Q: The target is shikimate kinase from Cytophagia, possibly just one domain of it: MQHLRLFLVGLAGSGKSTLGKQLAERLGAPFYDLDSQIENRVGMSIPEYFSQQGQANFRIQESECLNELIATQDSFVLATGGGAPCFHFNMDAMNEHGTTIYLDVNPGDLALRILEDGVENRPLLKSYDQQDLIAEIRAMKEKRQGFYQQAQIKIRDNQITVDMIVSELKSAGKL

The starting binder is a nanobody: EVQLVESGGGLVQAGGSLRLSCVASGILYSMDDMAWYRQPPGNERDWVATIEFLFTYYADSVKGRFTVSRDNAKNTLYLQMNSLEPEDTATYYCWDEIEDIWGQGTLVTVSS

Modelled complex:
């Protein structure tokens, strides 16, 4: 394997950034967060960009930023936003140019993590109790599942660890 | 196949309020990754608001006046429009970004 590009996909709260940083450190590779790379590229926060340019333009920047990383970086661990696989053939691009890893945390555990983190940047969260939130997460997972299930590596566990990710990569011949 | 149908448009005086609905027909799914757009008479379609998971985003021209929300049990997306101005006059459309489908639109006319 001449390049080691690892792409973490999954719902918000699945641990893509935390586990991605740990995985990158374990493998001696750079870590990138796609949302941070988009913000650097556009020179403003994602909410500011949405307010000025709208949803469709954000998805274009997301795709262009992803492809720029692929074109310019040989090795990395990339945490993607939960929606990134669903647009502009991004999942195809990631599968073609590296190894995709779906962090499949069940909706109940995701709900607990989201509630524990609080509502600061999640204005709709205030309207949900735990069962309502679980139902919302399940519905969103079903809508996106056709994209996430295209991942080369799928890890389903209530508490995913970097050791599990490394083990799955080795079993798949990716390390 | 999913179809989106908007409703709730009409004639309203400036300063008034309207609530638009967008109902998805077909198989139950999430009203997520969805947006409202509007097309003023003789102009291009402009983005208004987006709902993505637990986040909402608004165009600067409507921020603080409009609120997007959803009820997944009813397969319905809402746009609450307050403090309406004549410049808000447009045909309003809902869009499902993942499925790339549009509703037929509902006309909102704000008179001065």
């Amino acid at each position: 394997m001449q390049h080691l590009r690892l792409f973490l996909v999954g719902l918000a709260g699945s641990g893509k950034s935390t586990l991605g940083k740990q995985l990158a450190e374990r493998l001696g590779a750079p870590f990138y967060d796609l949302d941070s790379q988009i913000e650097n590229r556009v020179g403003m926060s994602i909410p500011e960009y949405f307010s000025q340019q709208g949803q469709a333009n954000f998805r274009i920047q997301e795709s262009e930023c992803l492809n720029e990383l692929i074109a310019t970086q040989d090795s990395f661990v990339l945490a993607t936003g939960g929606g990134a696989p669903c647009f502009h053939f991004n999942m195809d691009a990631m599968n073609e140019h590296g190894t995709t890893i779906y962090l499949d945390v069940n909706p109940g555990d995701l709900a607990l993590r989201i509630l524990e983190d609080g509502v600061e940047n999640r204005p709709l969260l205030k309207s949900y109790d735990q069962q309502d939130l679980i139902a919302e997460i399940r519905a969103m997972k079903e809508k996106r599942q056709g994209f996430y299930q295209q991942a080369q590596i799928k890890i389903r566990d209530n508490q995913i660890t970097v050791d599990m990710i490394v083990s799955e990569l080795k079993s798949a011949g990716k390390l | 196949e999913v179809q989106l149908v908007e409703s709730g448009g009409g004639l309203v005086q400036a300063g008034g309020s309207l609530r638009l609905s967008c109902v998805a027909s077909g198989i139950l799914y999430s009203m997520d990754d969805m947006a409202w757009y509007r097309q003023p008479p003789g102009n291009e379609r402009d983005w208004v608001a987006t709902i993505e998971f637990l986040f909402t985003y608004y165009a600067d021209s409507v921020k603080g006046r409009f609120t997007v929300s959803r009820d997944n049990a009813k397969n319905t997306l809402y746009l609450q429009m307050n403090s309406l101005e004549p410049e808000d006059t447009a045909t309003y459309y809902c869009w499902d970004e993942i499925e790339d489908i549009w509703g037929q639109g509902t006309l909102v006319t704000v008179s001065s």

Where do they meet?

A: At a largely helical site. With each chain numbered sequentially, rather than by an antibody scheme, the binder's CDR2 lies against the target's hydrophobic L124, L133, I137 and M140 and reaches P47 and F50. Acidic binder residues in all three CDRs face the target's R59, K143 and R144. All structures and binding outcomes here are computed, not measured.

Q: If you tried Y29H and F55I in the binder, what outcome would you anticipate?

A: A predicted improvement, so both are carried forward. In CDR1, H29 touches the target's K143 as tyrosine did. In CDR2, the smaller I55 keeps the target's R122 but gives up N121. The binder's S30 also gains a hydrogen bond to the target's E136, though salt bridges are lost elsewhere. Neither substitution can be credited alone.

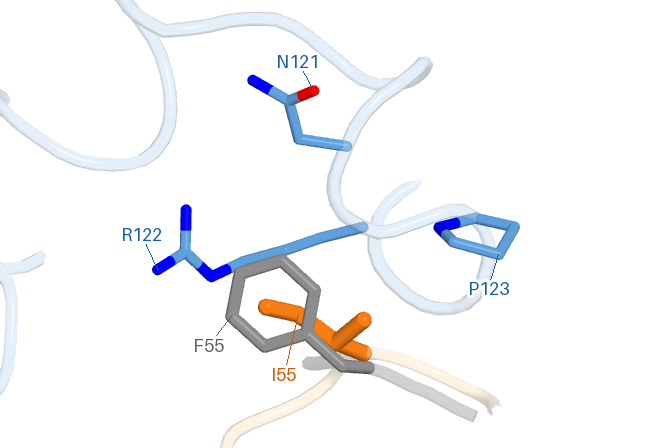
F55I near the target's N121, R122 and P123, with the old side chain gray, the new one orange and target residues blue. Only one of the repeated predictions is pictured each time, with dashes for its possible hydrogen bonds; some don't hold up in repeat predictions, and the text doesn't count them.

Q: True or false: adding S30Y and Y57R would outperform the best design so far.

A: False, the pair is predicted to underperform and is dropped. Y30 in CDR1 preserves serine's contacts with the target's E136, A139, M140 and K143. R57 in CDR2 still meets the target's F50 but loses P47. Aromatic rings sit well against proline, so that loss may contribute.

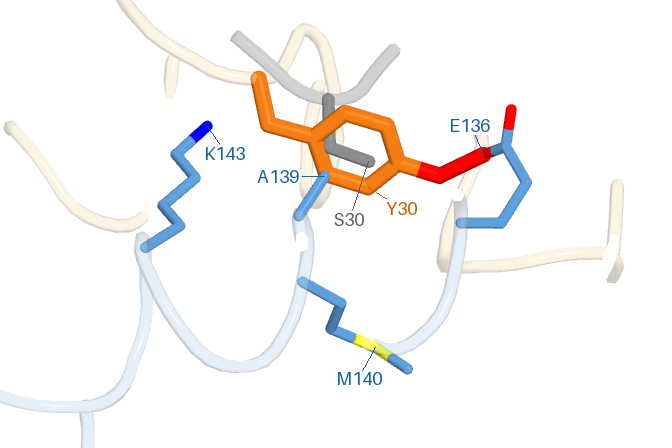
S30Y with the target's E136, A139, M140 and K143.

Q: Does E52D gain or lose affinity?

A: Neither; predicted affinity is about the same, and it is not adopted. Aspartate is one carbon shorter, yet this CDR2 residue still forms salt bridges with the target's R59 and R144, which suggests either acid serves.

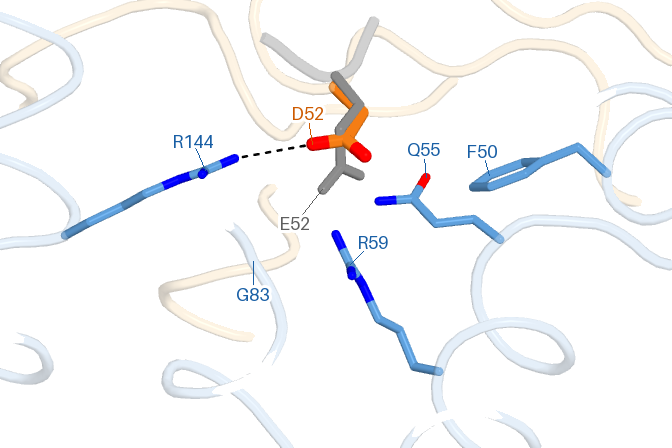
E52D with the target's Q55, R59 and R144.

Q: Does E97I leave binding intact?

A: Yes, and it improves predicted binding, so it is kept. This CDR3 glutamate had a hydrogen bond to the target's Q55 and a salt bridge to R59, while isoleucine retains only the contact with F87. A nonpolar neighbor may suit that ring, but the contacts alone do not explain the gain.

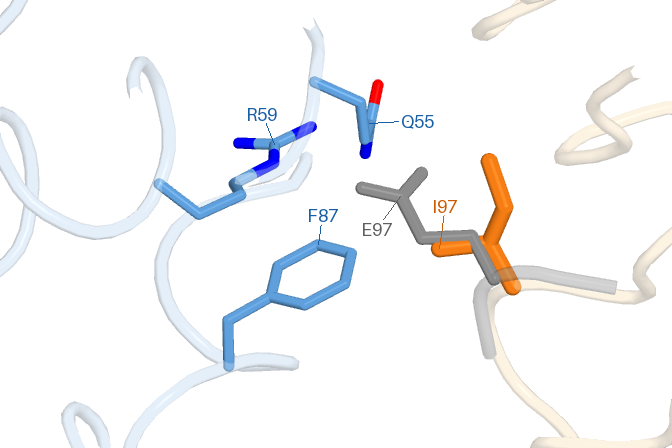
E97I with the target's Q55, R59 and F87.

Q: Does the binder bind better with D32Y and L54K?

A: No, far worse in the prediction, so both are discarded. Y32 in CDR1 removes a negative charge near the target's E136, but loses the M140 contact and a backbone hydrogen bond to K143. In CDR2, leucine nestled among the target's R122, L125, Y128 and M140, whereas K54 only grazes L133 and E136. A charge probably fits poorly in that greasy patch, though either substitution could be responsible.

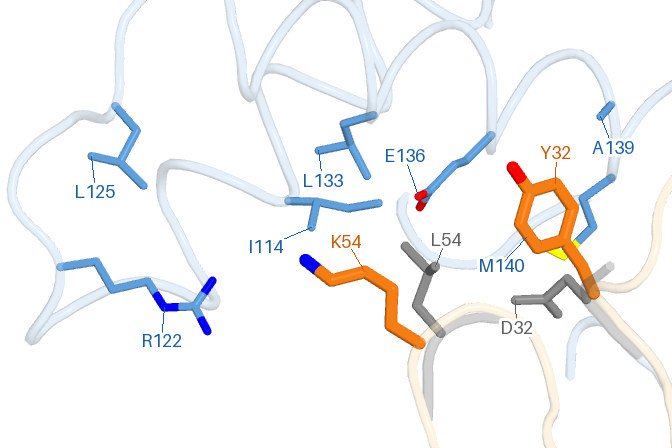
L54K and D32Y with the target's R122, L125, L133, E136 and M140.

Q: What would you expect from S30R?

A: A large predicted decline, so serine stays. Arginine might seem a natural partner for the target's E136, but it only rests against E136 and A139. Serine's hydrogen bonds to E136 and K143 disappear, along with its M140 contact. Losing that anchoring plausibly accounts for the drop.

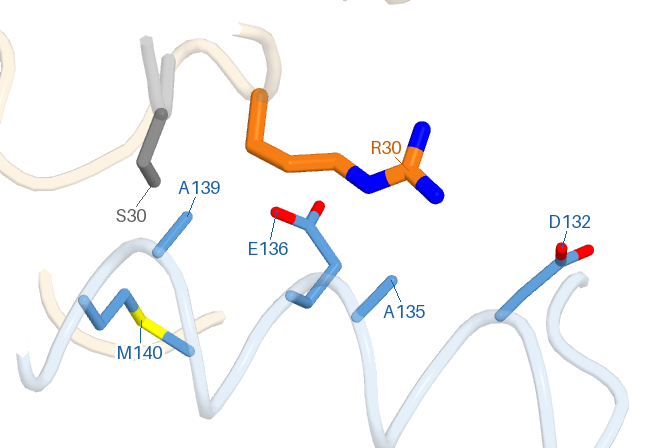
S30R with the target's E136, A139 and M140.

Q: True or false: E52D with L54F would beat the best design so far.

A: True, according to the prediction, and both are carried forward. D52 holds the same salt bridges to the target's R59 and R144. F54 keeps leucine's partners and extends to the target's L133, E136 and I137. Since E52D alone was neutral in an earlier design, the likelier source of the gain is the larger ring filling this hydrophobic patch.

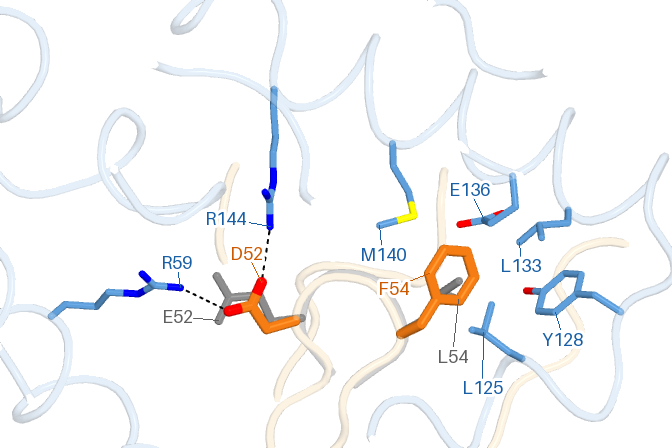
L54F and E52D with the target's R59, L125, Y128, L133, M140 and R144.

Q: Is affinity gained or lost with I98M?

A: Predicted affinity falls sharply, so I98 remains. In CDR3, isoleucine touches the target's C86 and K143, and methionine adds F87, R144 and F147. Meanwhile, the binder's S30 loses its hold on the target's E136 and M140. The longer side chain may shift the binder, so more local contact need not help.

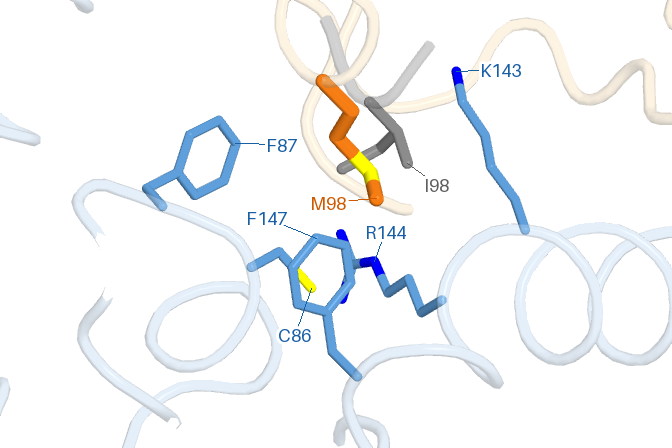
I98M with the target's C86, F87, K143, R144 and F147.

Q: Does binding survive F53L and T56A?

A: The pair badly impairs predicted binding and is set aside. Both are in CDR2. L53 keeps a backbone hydrogen bond to the target's R122 but loses the ring's contacts with L11, A12, I114 and M140. Threonine lay against the target's P123 and L124, while A56 just brushes L124. Both smaller side chains probably leave hydrophobic surface uncovered.

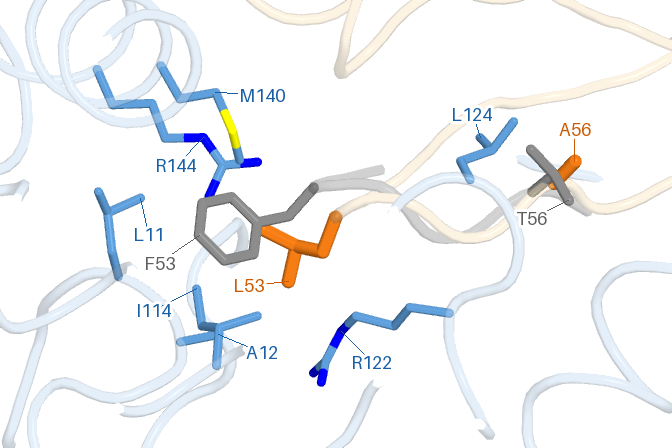
F53L and T56A with the target's L11, A12, I114, R122, L124 and M140.

Q: Is binding better with F54D and I97S?

A: No, it is modelled as far worse, and neither is kept. D54 gains a salt bridge to the target's R122 and still touches L125, but abandons Y128, L133, E136, I137 and M140. S97 stays beside the target's F87 and adds a hydrogen bond to Q55. The new polar interactions apparently cannot repay the lost hydrophobic contact.

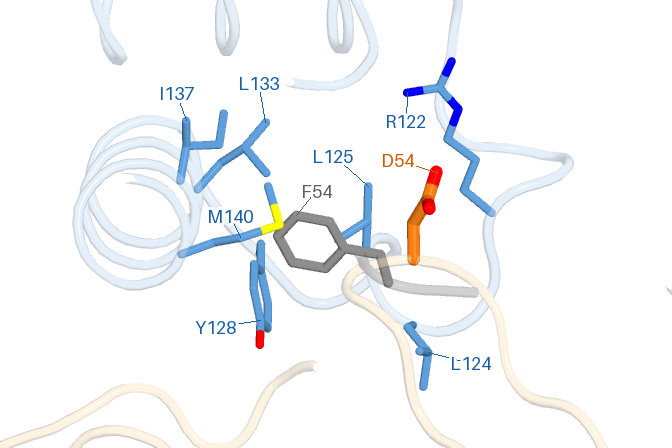
F54D with the target's R122, L125, Y128, L133, I137 and M140.

Q: What outcome would you anticipate for F54A with I98Y?

A: A large computed decline, so the best design so far stands. Of phenylalanine's target partners, A54 retains only L125. Y98 keeps the target's C86 and K143, adds F87 and hydrogen-bonds to R144. Emptying the patch around the binder's position 54 is a likely cost, but methionine's result at 98 makes tyrosine suspect too.

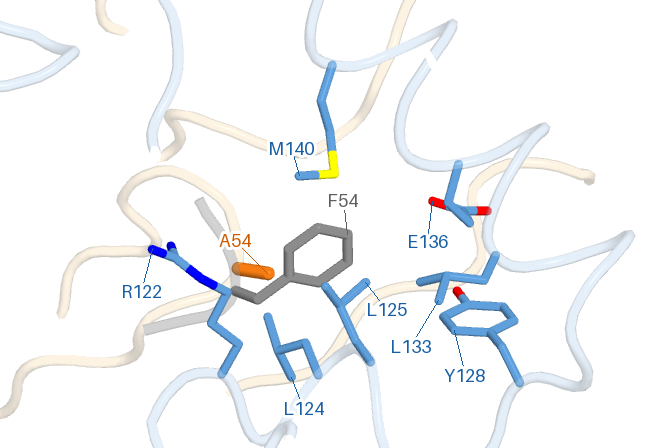
F54A with the target's R122, L125, Y128, L133 and M140.

Q: True or false: A59Y with E99Y would outperform the best design so far.

A: False, they are predicted to roughly tie, and the pair is not adopted. In CDR2, alanine skimmed the target's S51, and Y59 only skims S51 and Q52. In CDR3, E99 had no stable partner, while Y99 touches the target's K143. The binder's K63 loses its hydrogen bond to the target's S51. Both substituted positions seem peripheral.

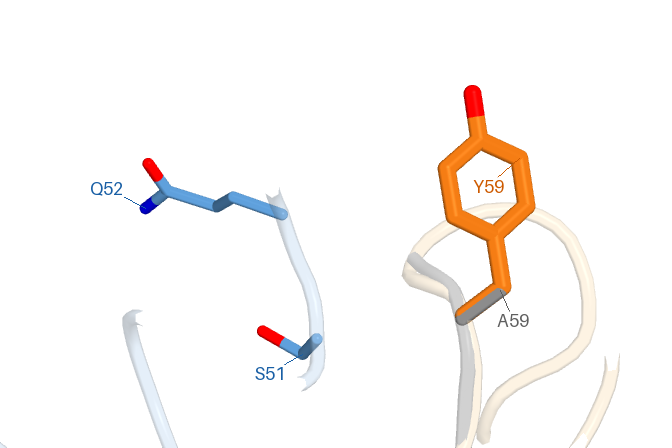
A59Y with the target's S51 and Q52.

Q: Do D52Y and Y57V gain or lose affinity?

A: They lose a great deal of predicted affinity and are dropped. Y52 trades the salt bridges with the target's R59 and R144 for contact with I46 and F50. V57 touches the target's F50 and S51 but no longer P47. Leaving those arginines without this acid is probably costly, although the valine may share the blame.

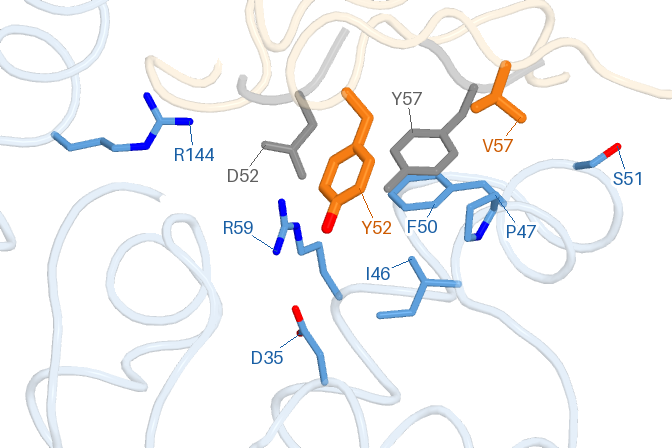
D52Y and Y57V with the target's I46, P47, F50, S51, R59 and R144.

Q: Does F53L on its own leave binding intact?

A: No, it weakens predicted binding, so F53 stays. Leucine keeps the backbone hydrogen bond to the target's R122 and touches M140 and R144, but misses L11, A12 and I114, which seem to need the ring's reach. The decline is smaller than with T56A included, suggesting that the binder's T56 contributes too.

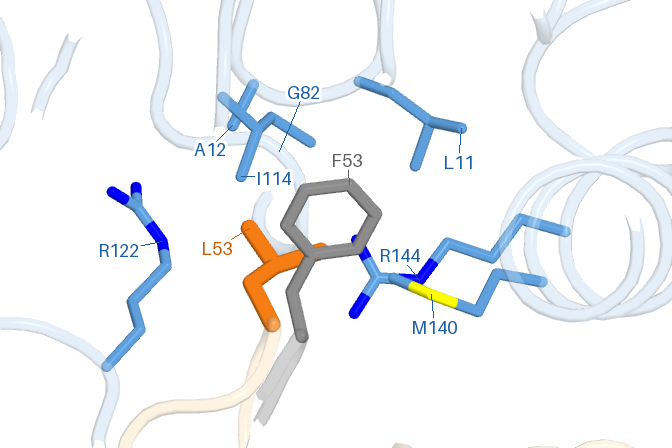
F53L with the target's L11, A12, I114, R122, M140 and R144.

Q: Does the binder do better with D33T and Y57Q?

A: No, the prediction is far worse, and both are discarded. D33 in CDR1 touched the target's K143 and formed a salt bridge with R144, while Y57 lay against the target's P47 and F50. The variant cannot be placed reliably on the target, so its new contacts are unknown and the cause is uncertain.

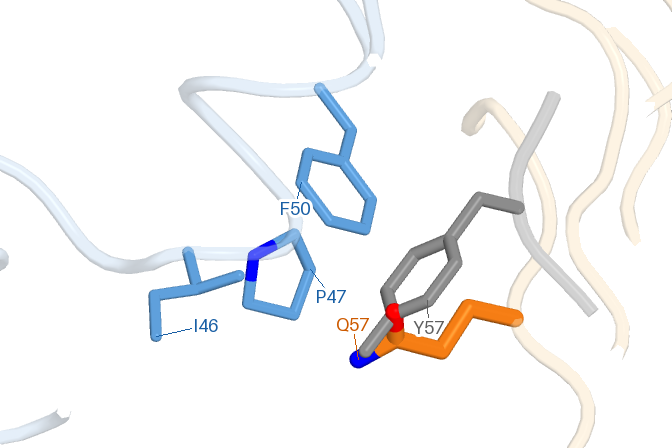
Y57Q with the target's I46, P47 and F50.

Q: What would you expect from F53I with Y57L?

A: A steep predicted decline, so neither is kept. L57 preserves tyrosine's contacts with the target's P47 and F50. I53, however, leaves the target's L11, A12 and I114, loses the R122 hydrogen bond, and moves to Y128, L133, E136 and I137. The binder's F54 turns toward the target's A12 and I114 instead. This near exchange of places suggests a disrupted CDR2 loop, though neither substitution is isolated.

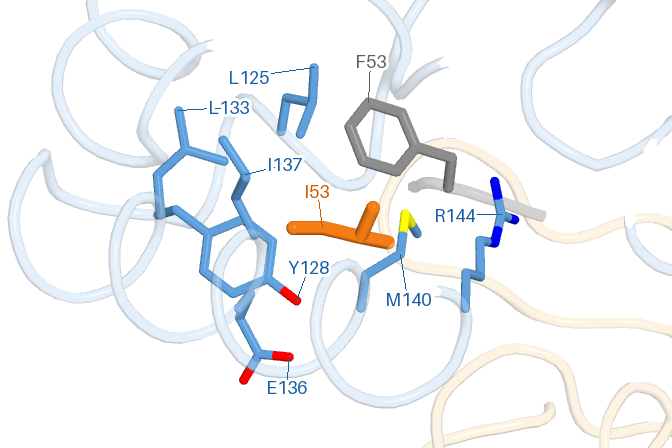
F53I with the target's Y128, L133, E136, I137 and M140.

Q: Which design is best overall?

A: The one carrying Y29H, E52D, L54F, F55I and E97I. It is predicted to bind far better than the starting nanobody, with a confidently modelled interface.

Its sequence is: EVQLVESGGGLVQAGGSLRLSCVASGILHSMDDMAWYRQPPGNERDWVATIDFFITYYADSVKGRFTVSRDNAKNTLYLQMNSLEPEDTATYYCWDIIEDIWGQGTLVTVSS

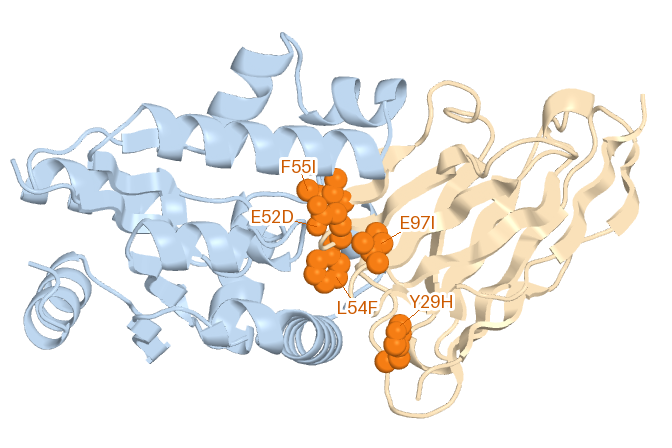
The whole final complex, with the target pale blue, the binder pale orange and side chains that differ from the start as orange spheres.

Q: What does this target want from a binder?

A: The predictions favor neighboring aromatic rings in CDR2: F53 against the target's L11, A12 and I114, and F54 among its L125, Y128, L133, I137 and M140. They also favor an acid at binder position 52, facing the target's R59 and R144, and isoleucine over glutamate at 97, beside the target's F87. The binder's S30, hydrogen-bonded to the target's E136 and K143, and I98, beside C86, are best retained. So, probably, are the binder's D32, D33, T56 and Y57, though these were only changed in pairs.

The predictions argue against shrinking the binder's F53, placing small or charged side chains at 54, removing the acid at 52, and lengthening 30 or 98. An added contact or salt bridge seems to offer little if it costs the hydrophobic fit or loosens the rest of the interface.